User: How does a small protein grip a site where charged side chains sit beside exposed hydrophobic ones? The target is a polymerase nucleotidyl transferase domain-containing protein from Paenibacillus, and the design is a 78-residue minibinder.

Target: MMKSVLSDILLTPDKLLLHRELLEEIGKFITQEILNHPLLQEDRQRVSIILDGSTALGVVDGQSDVDIIIICEDESYNSINHRFEEAGLIPEHSSFFMDLRLPSGKTGHYTLHKISDIKEALMSGDMEWLWNASVSYIYYDQLDLKSIFHSYVPLQPEVLMKFRKNSYIQLRSYARSLDNPVVRGDAFPILFLAVSLYKEALRCAITIEGYPYPYDKWLVPVAQQTVVGRKILECAGDFWSYLREDESFAPMYQEDNNFVKMEKQFRKILLEEFRLRGIDEPWLIEWWKFLEE

Starting binder: SEEAEREVRRLVMSLENLLSDDDEASDQLLGRRIRTAEELLEAFESAERVLPESARGPRFAEAYRQVREAYERLKARE

Predicted structure:
């Protein structure tokens, strides 16, 4: 079985046994319920089957769903969908989306995608599919997904630089936008901008270390596994306390506001990490020019 | 004109964005910051010569003064 690039970094010893047991249970489900499904058997040589990257890394908990992804040759997609529609297993004219339940009681879904759509997403730099290509677990591979994913991960330097740039300039834009709401005490803009700049700092920290960033709900767990991400998280240690304090939303000078101070610390950390890696780009100083072009 | 007024607002906004930086963080990129300030100063000089006085009010004059001061302050740290 193909191991993700990040799996050894993200799993603690405590989670390793439980993760292996979950992967074995999923593998049995794939064999017994998907590959041997009467409506899929004739297409077995024209599909590949992966586990969604977040589940594959073991960052999920007992409340998280298992997401299995079936990838098929384009020619098979409509016929598979049609057979499931005729059998009443999916609604007419809908995306392939099937519920699953494992013997352990864990629930989830499996979906169907055309290989051409996956290739197009990877080629266009779609972060969700770059994340899956980096960290997904391939259970069954007739389409040679292993080679396809290897063409795009580890991420090329220019792709990484694009993501670093976009996260950094968004961080700066949100920080600049915070100035007036802080002076006026406008609670909703302050809340929105504080959460938004924190999100972008975590994204930037993860990509500085050479990884794609995950979906938003996994940013903190993944950032904790990176050196730069831990620096950002430590810097933001009181973030939840700030959100609960009425004072954080009261009118004040910008330099007195805790969210403004926090972003300035994020900025220092990220700029030092860029410097250490020899990154000296115009957008580090002229960030605003790159937002509107 | 409307286009001249839009150009003045763009220049003033660019100055405000440049001034928003943390001085200690910016020491890491001093050379690039000096170049950015110099280019902005040159843009203000060009606008003063080219744009009608009606589009260049007190806010433009104050911003122009501020960019010159910012450039000189950065240059002194070189």

Advisor: It has to cover greasy surface while giving partners to the charges it shields from water. The structures and outcomes here are computed, so real binding may differ. Each variant is compared with the reference, the best design so far. Residues numbered up to 78 are the binder's, and higher numbers the target's.

User: What does R33E do?

Advisor: Predicted binding is reduced. Arg33, in binder helix 2, rests against target Ile285, and with glutamate the binder has no reliable placement. An added acid may be unwelcome near target Glu286.

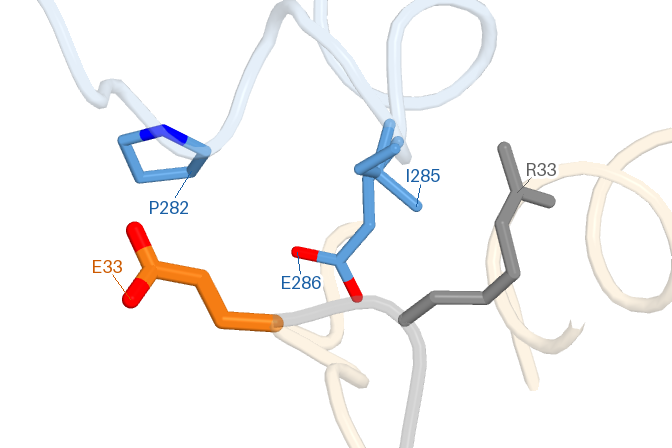
R33E overlaid on the reference pose near Pro282, Ile285 and Glu286, with the old side chain gray, the new one orange and target residues blue. These views use one predicted model apiece and draw its polar contacts as dashes; the discussion ignores those that don't recur across predictions.

User: And Q28R+R32I+R33N?

Advisor: It scores below the reference. In the binder's loop, Gln28 hydrogen-bonds to target Glu272, while Arg32 in helix 2 forms a salt bridge with Asp280. Both are replaced along with Arg33, and the uncertain pose leaves no way to divide the blame.

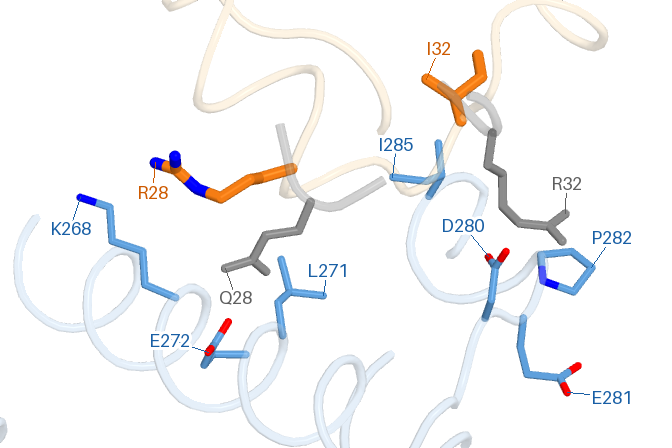
R32I and Q28R overlaid on the reference pose, with target Leu271, Glu272, Asp280 and Ile285.

User: What about E16S+N17R+L18I, in helix 1?

Advisor: This is a predicted loss. Binder Glu16 and Asn17 both engage target Arg176, and Leu18 grazes Trp288. No dependable pose emerges, but removing an acid and adding a positive charge beside Arg176 could turn attraction into repulsion.

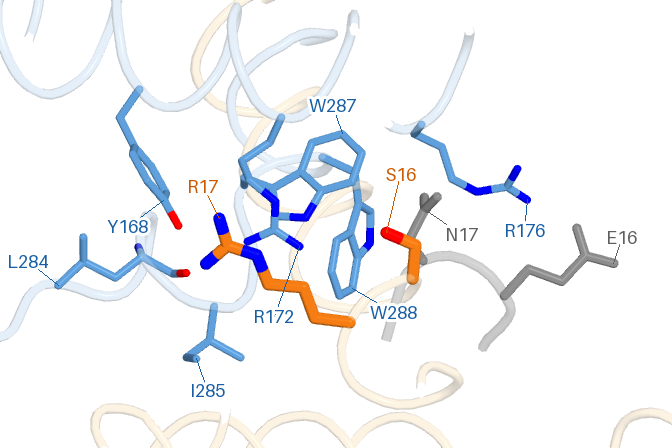
N17R and E16S overlaid on the reference pose, with target Arg172, Arg176 and Trp288.

User: How does Q28M fare alone?

Advisor: Predicted binding is essentially unchanged, so the reference stays. Glutamine lies against target Leu271 and Arg275 and bonds to Glu272, whereas methionine only brushes Leu271. That hydrogen bond therefore seems dispensable.

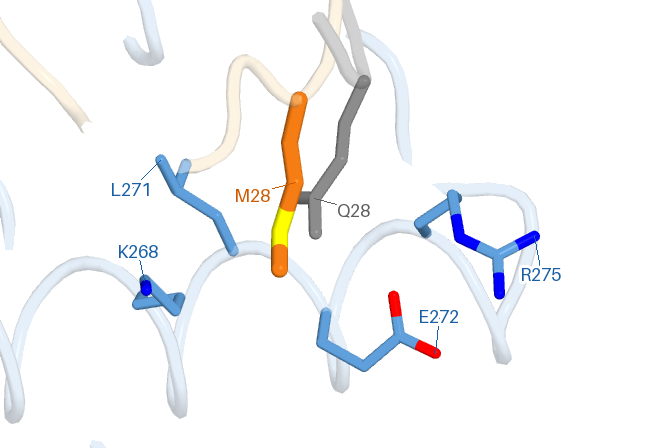
Q28M beside target Leu271, Glu272 and Arg275.

User: And N17W+Q28R?

Advisor: The pair is inferior by the score. Binder Asn17 hydrogen-bonds to target Arg176 while nestling against Trp287 and Trp288. Tryptophan may be too bulky there, though the pose is unresolved and Q28R could contribute.

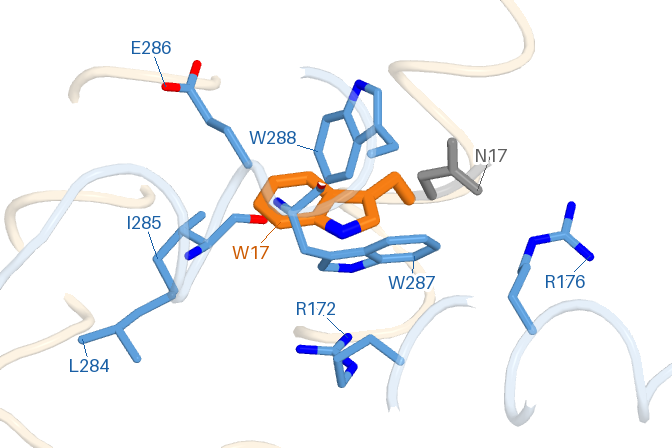
N17W overlaid on the reference pose, with target Arg176, Trp287 and Trp288.

User: What happens with E16L+S20T+Q28D?

Advisor: It is predicted to impair binding. Leucine cannot keep Glu16's salt bridge to target Arg176, threonine adds a branch where Ser20 skims Arg172 and Arg267, and Asp28 could repel Glu272. Without a trustworthy pose, these remain possible causes only.

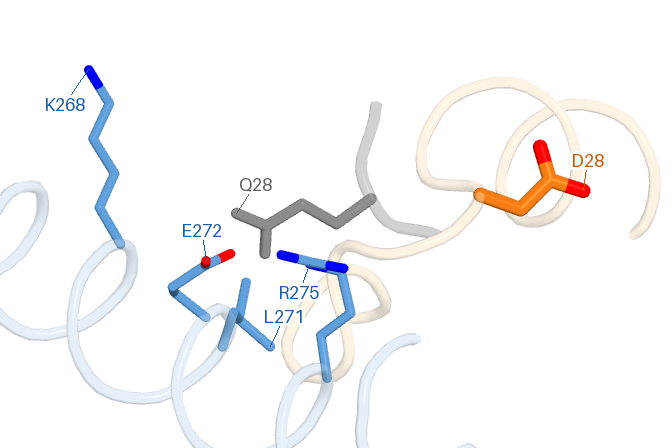
Q28D overlaid on the reference pose, with target Lys268, Glu272 and Arg275.

User: What about L18F+E62R?

Advisor: Predicted binding is improved, and this becomes the reference. Where Leu18 hardly reaches target Trp288, Phe18 packs against it. New links also form from binder Asp22 to Lys264, Thr36 to Glu286 and Glu39 to Lys289. Position 62, in helix 4, has no lasting target contact before or after, so the larger aromatic surface is the likelier cause, although it is not tested alone.

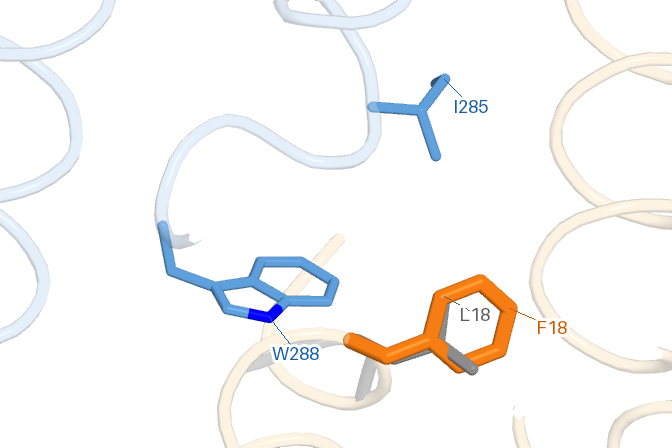
L18F beside target Ile285 and Trp288.

User: Does A25G matter?

Advisor: It scores about level with the reference and is not kept. Neither alanine nor glycine at this loop position touches the target consistently.

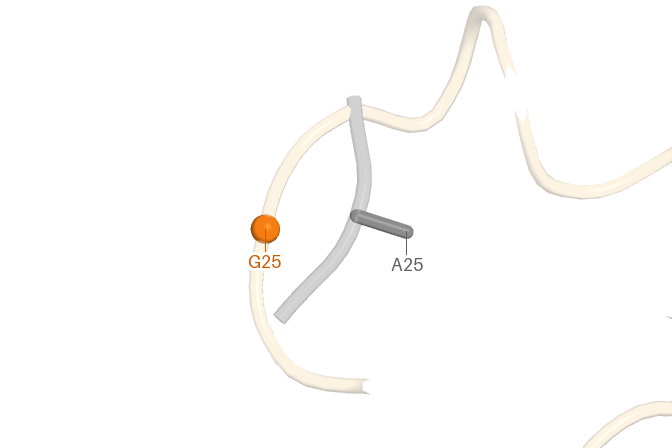
A25G, with no target residue close enough to draw.

User: And R33K+T36D+E39N, in helix 2?

Advisor: That is a large predicted loss. In the reference, Arg33 touches target Ile285, Thr36 hydrogen-bonds to Glu286, and Glu39 pairs with Lys289. The variant cannot be placed with confidence, but it plausibly sets Asp36 against another acid while giving up the lysine salt bridge.

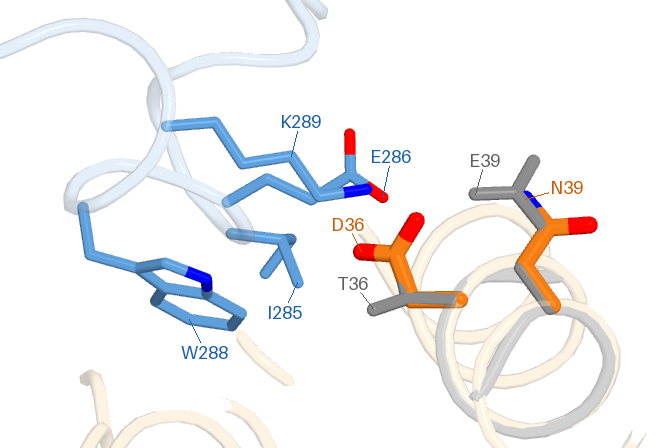
T36D and E39N overlaid on the reference pose, with target Glu286, Trp288 and Lys289.

User: How about E24A+L29V+R32I?

Advisor: It scores far below the reference. Binder Glu24 has no regular target partner, but Leu29 covers Leu284 and Ile285, and Arg32 holds both the side chain and backbone of Asp280. Valine has less reach, and isoleucine cannot make those polar bonds. Either could matter, though the new geometry is uncertain.

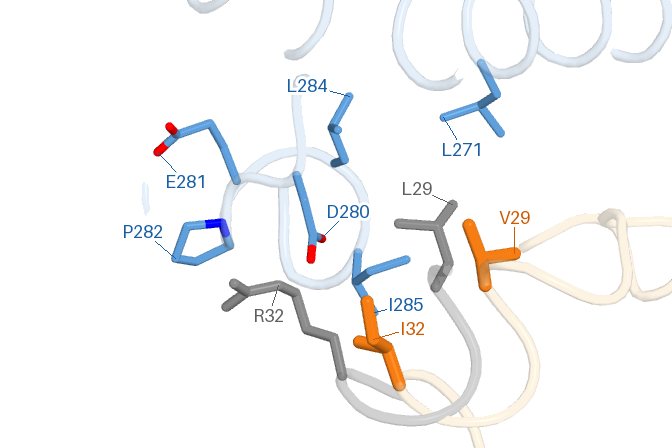
R32I and L29V beside target Asp280, Leu284 and Ile285.

User: What does N17T+D22E+R32Q give?

Advisor: Predicted binding is sharply reduced. The mutations alter the binder's partners for target Arg176, Lys264 and Asp280 at once, and no convincing pose remains. Neutral glutamine cannot replace Arg32's salt bridge, which may be part of the cost.

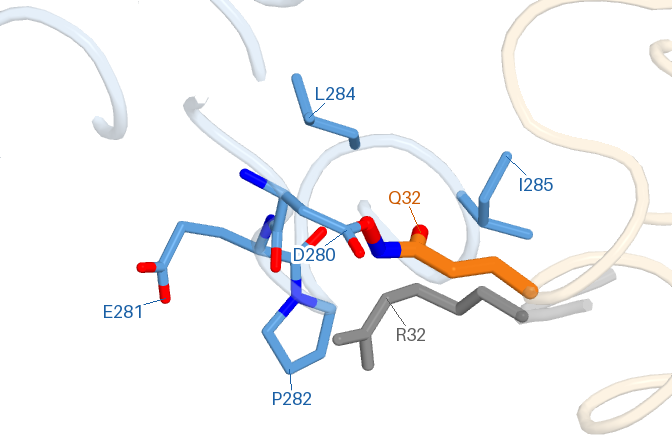
R32Q beside target Asp280, Glu281 and Pro282.

User: And S26Q?

Advisor: Predicted binding is about unchanged, so serine stays. Ser26 makes no stable target contact, while glutamine reaches from the loop to graze residues including Tyr168, Arg267 and Leu284. Binder Arg32 meanwhile loses its bond to the Asp280 backbone, perhaps offsetting any benefit.

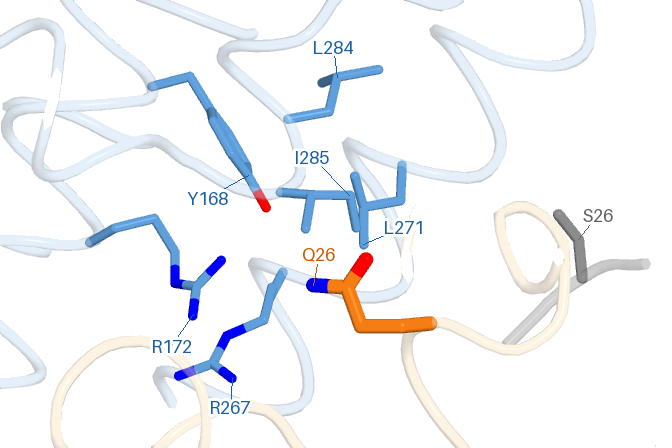
S26Q with the old binder overlaid on the new pose, near target Tyr168, Arg267 and Leu284.

User: What about S14V+R33W?

Advisor: This variant is far inferior by the score. Binder Ser14 sits at the edge of target Trp288, and Arg33 lies on Ile285. A rigid indole may fit poorly where flexible arginine lies, but the pose is unreliable and the contacts do not settle the cause.

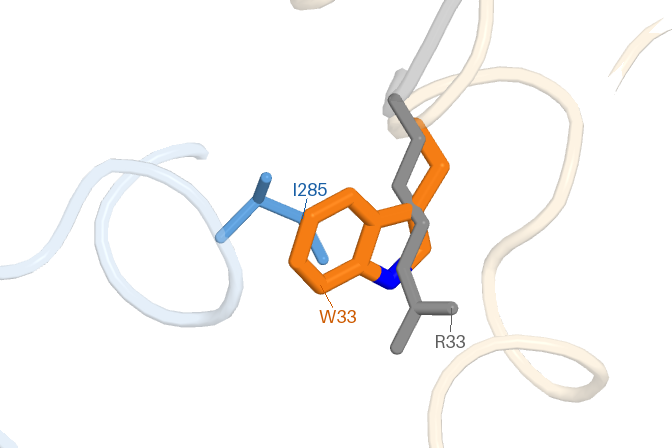
R33W beside target Ile285.

User: How does Q28F fare?

Advisor: It scores far above the reference and replaces it. In the outgoing reference, Gln28 touches target Arg275 and bonds to the Ile279 backbone; Phe28 instead packs against Phe274 and Arg275. Binder Ser20 gains a hydrogen bond to Arg172, while Asp22 loses its bridge to Lys264. Since methionine brings no gain in the starting design, the flat ring probably offers more than hydrophobicity alone.

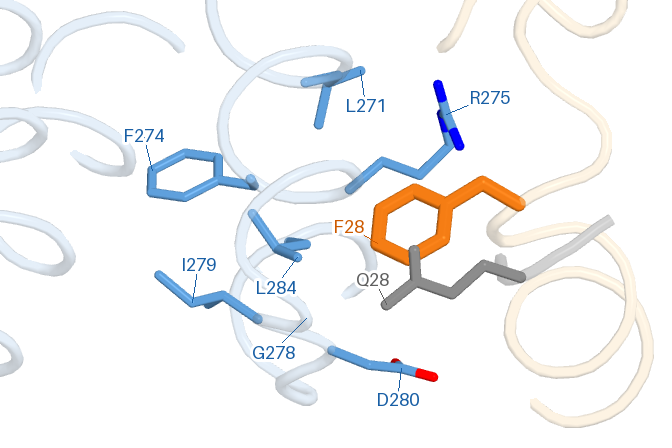
Q28F beside target Leu271, Phe274, Arg275 and Ile279.

User: And L15A+Q66E?

Advisor: The pair is predicted to impair binding severely. Neither Leu15 in helix 1 nor Gln66 in helix 4 steadily touches the target, yet the variant has no well-defined pose. Contacts do not explain this; shortening Leu15 might weaken the binder's own fold.

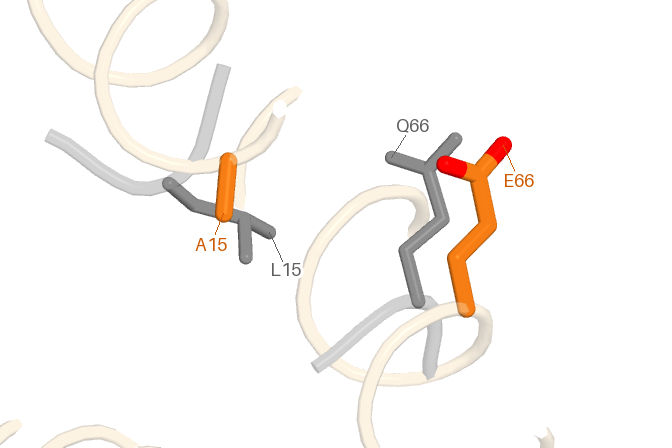
Q66E and L15A overlaid on the reference pose, with no target residue close enough to draw.

User: What comes of S20D+R56S+A70K?

Advisor: It brings a predicted gain, and all three mutations enter the reference. Ser20's hydrogen bond to target Arg172 gives way to salt bridges from Asp20 to Arg172 and Arg267, despite nearby Asp179. Binder Asp22 also pairs with Arg267, while Asp21 releases Arg172. Positions 56 and 70 make no persistent target contact, so an acid among the arginines is the likeliest explanation, though it is not isolated.

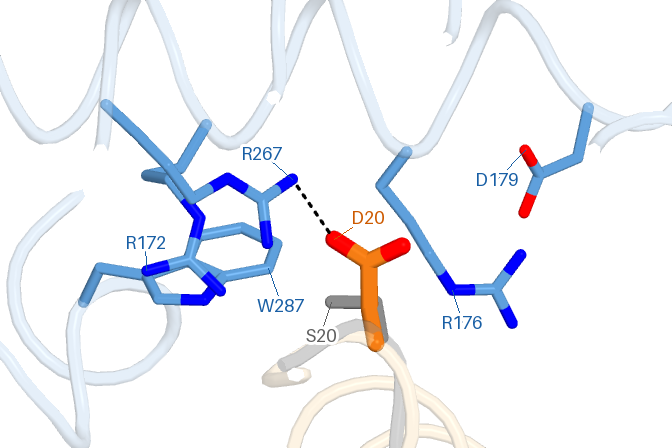
S20D beside target Arg172, Arg176, Asp179 and Arg267.

User: And S14L+N17Y?

Advisor: Predicted binding is greatly reduced. In the reference, Ser14 hydrogen-bonds to target Trp288 and Asn17 to Arg176. Larger side chains may break those bonds and crowd the tryptophans, although no firm pose confirms it.

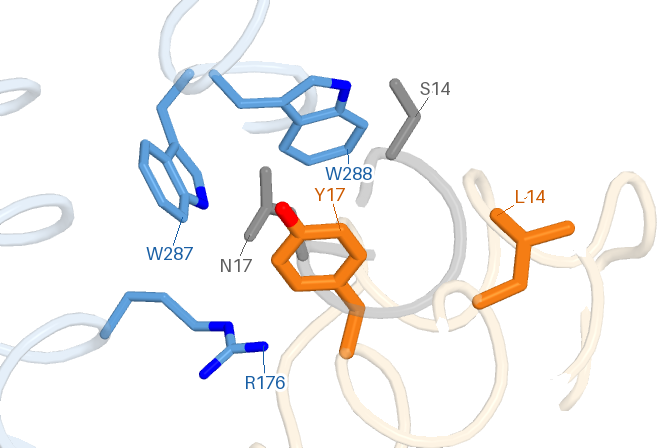
N17Y and S14L beside target Arg176, Trp287 and Trp288.

User: Which design is best overall?

Advisor: The one carrying L18F+S20D+Q28F+R56S+E62R+A70K, which scores far above the start and has a confidently predicted interface.

Final binder: SEEAEREVRRLVMSLENFLDDDDEASDFLLGRRIRTAEELLEAFESAERVLPESASGPRFARAYRQVREKYERLKARE

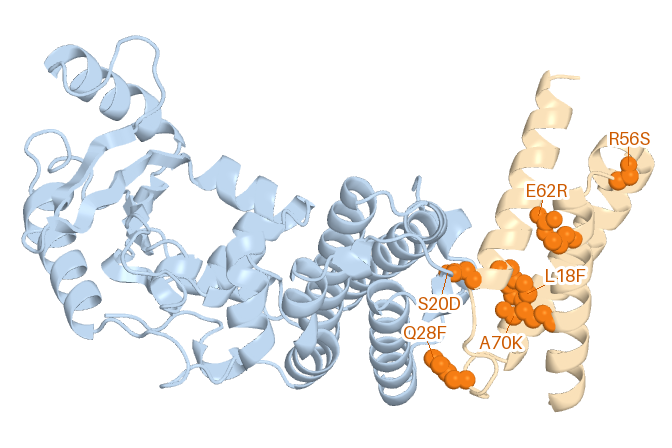
The final complex, with the target pale blue, the binder pale orange and side chains that differ from the start as orange spheres.

User: What does this target want from a binder?

Advisor: The predictions favor aromatic rings on its exposed hydrophobic patches. The clearest case is binder Phe28 against target Leu271, Phe274 and Arg275, followed by Phe18 against Ile285 and Trp288. They also favor acids at binder positions 16, 20 and 22, facing the basic cluster of Arg172, Arg176, Lys264 and Arg267.

The best model keeps small polar Ser14 and Asn17 beside the target's tryptophans, Leu29 and Arg33 on Ile285, Arg32 paired with Asp280, Thr36 bonded to Glu286, and Glu39 paired with Lys289. Most of these are changed only in combination, so their individual importance is inferred. With that caution, the predictions argue against bulk at 14 and 17, acids at 33 and 36, losing Arg32, and assuming that a residue outside the interface, such as Leu15, is free to change.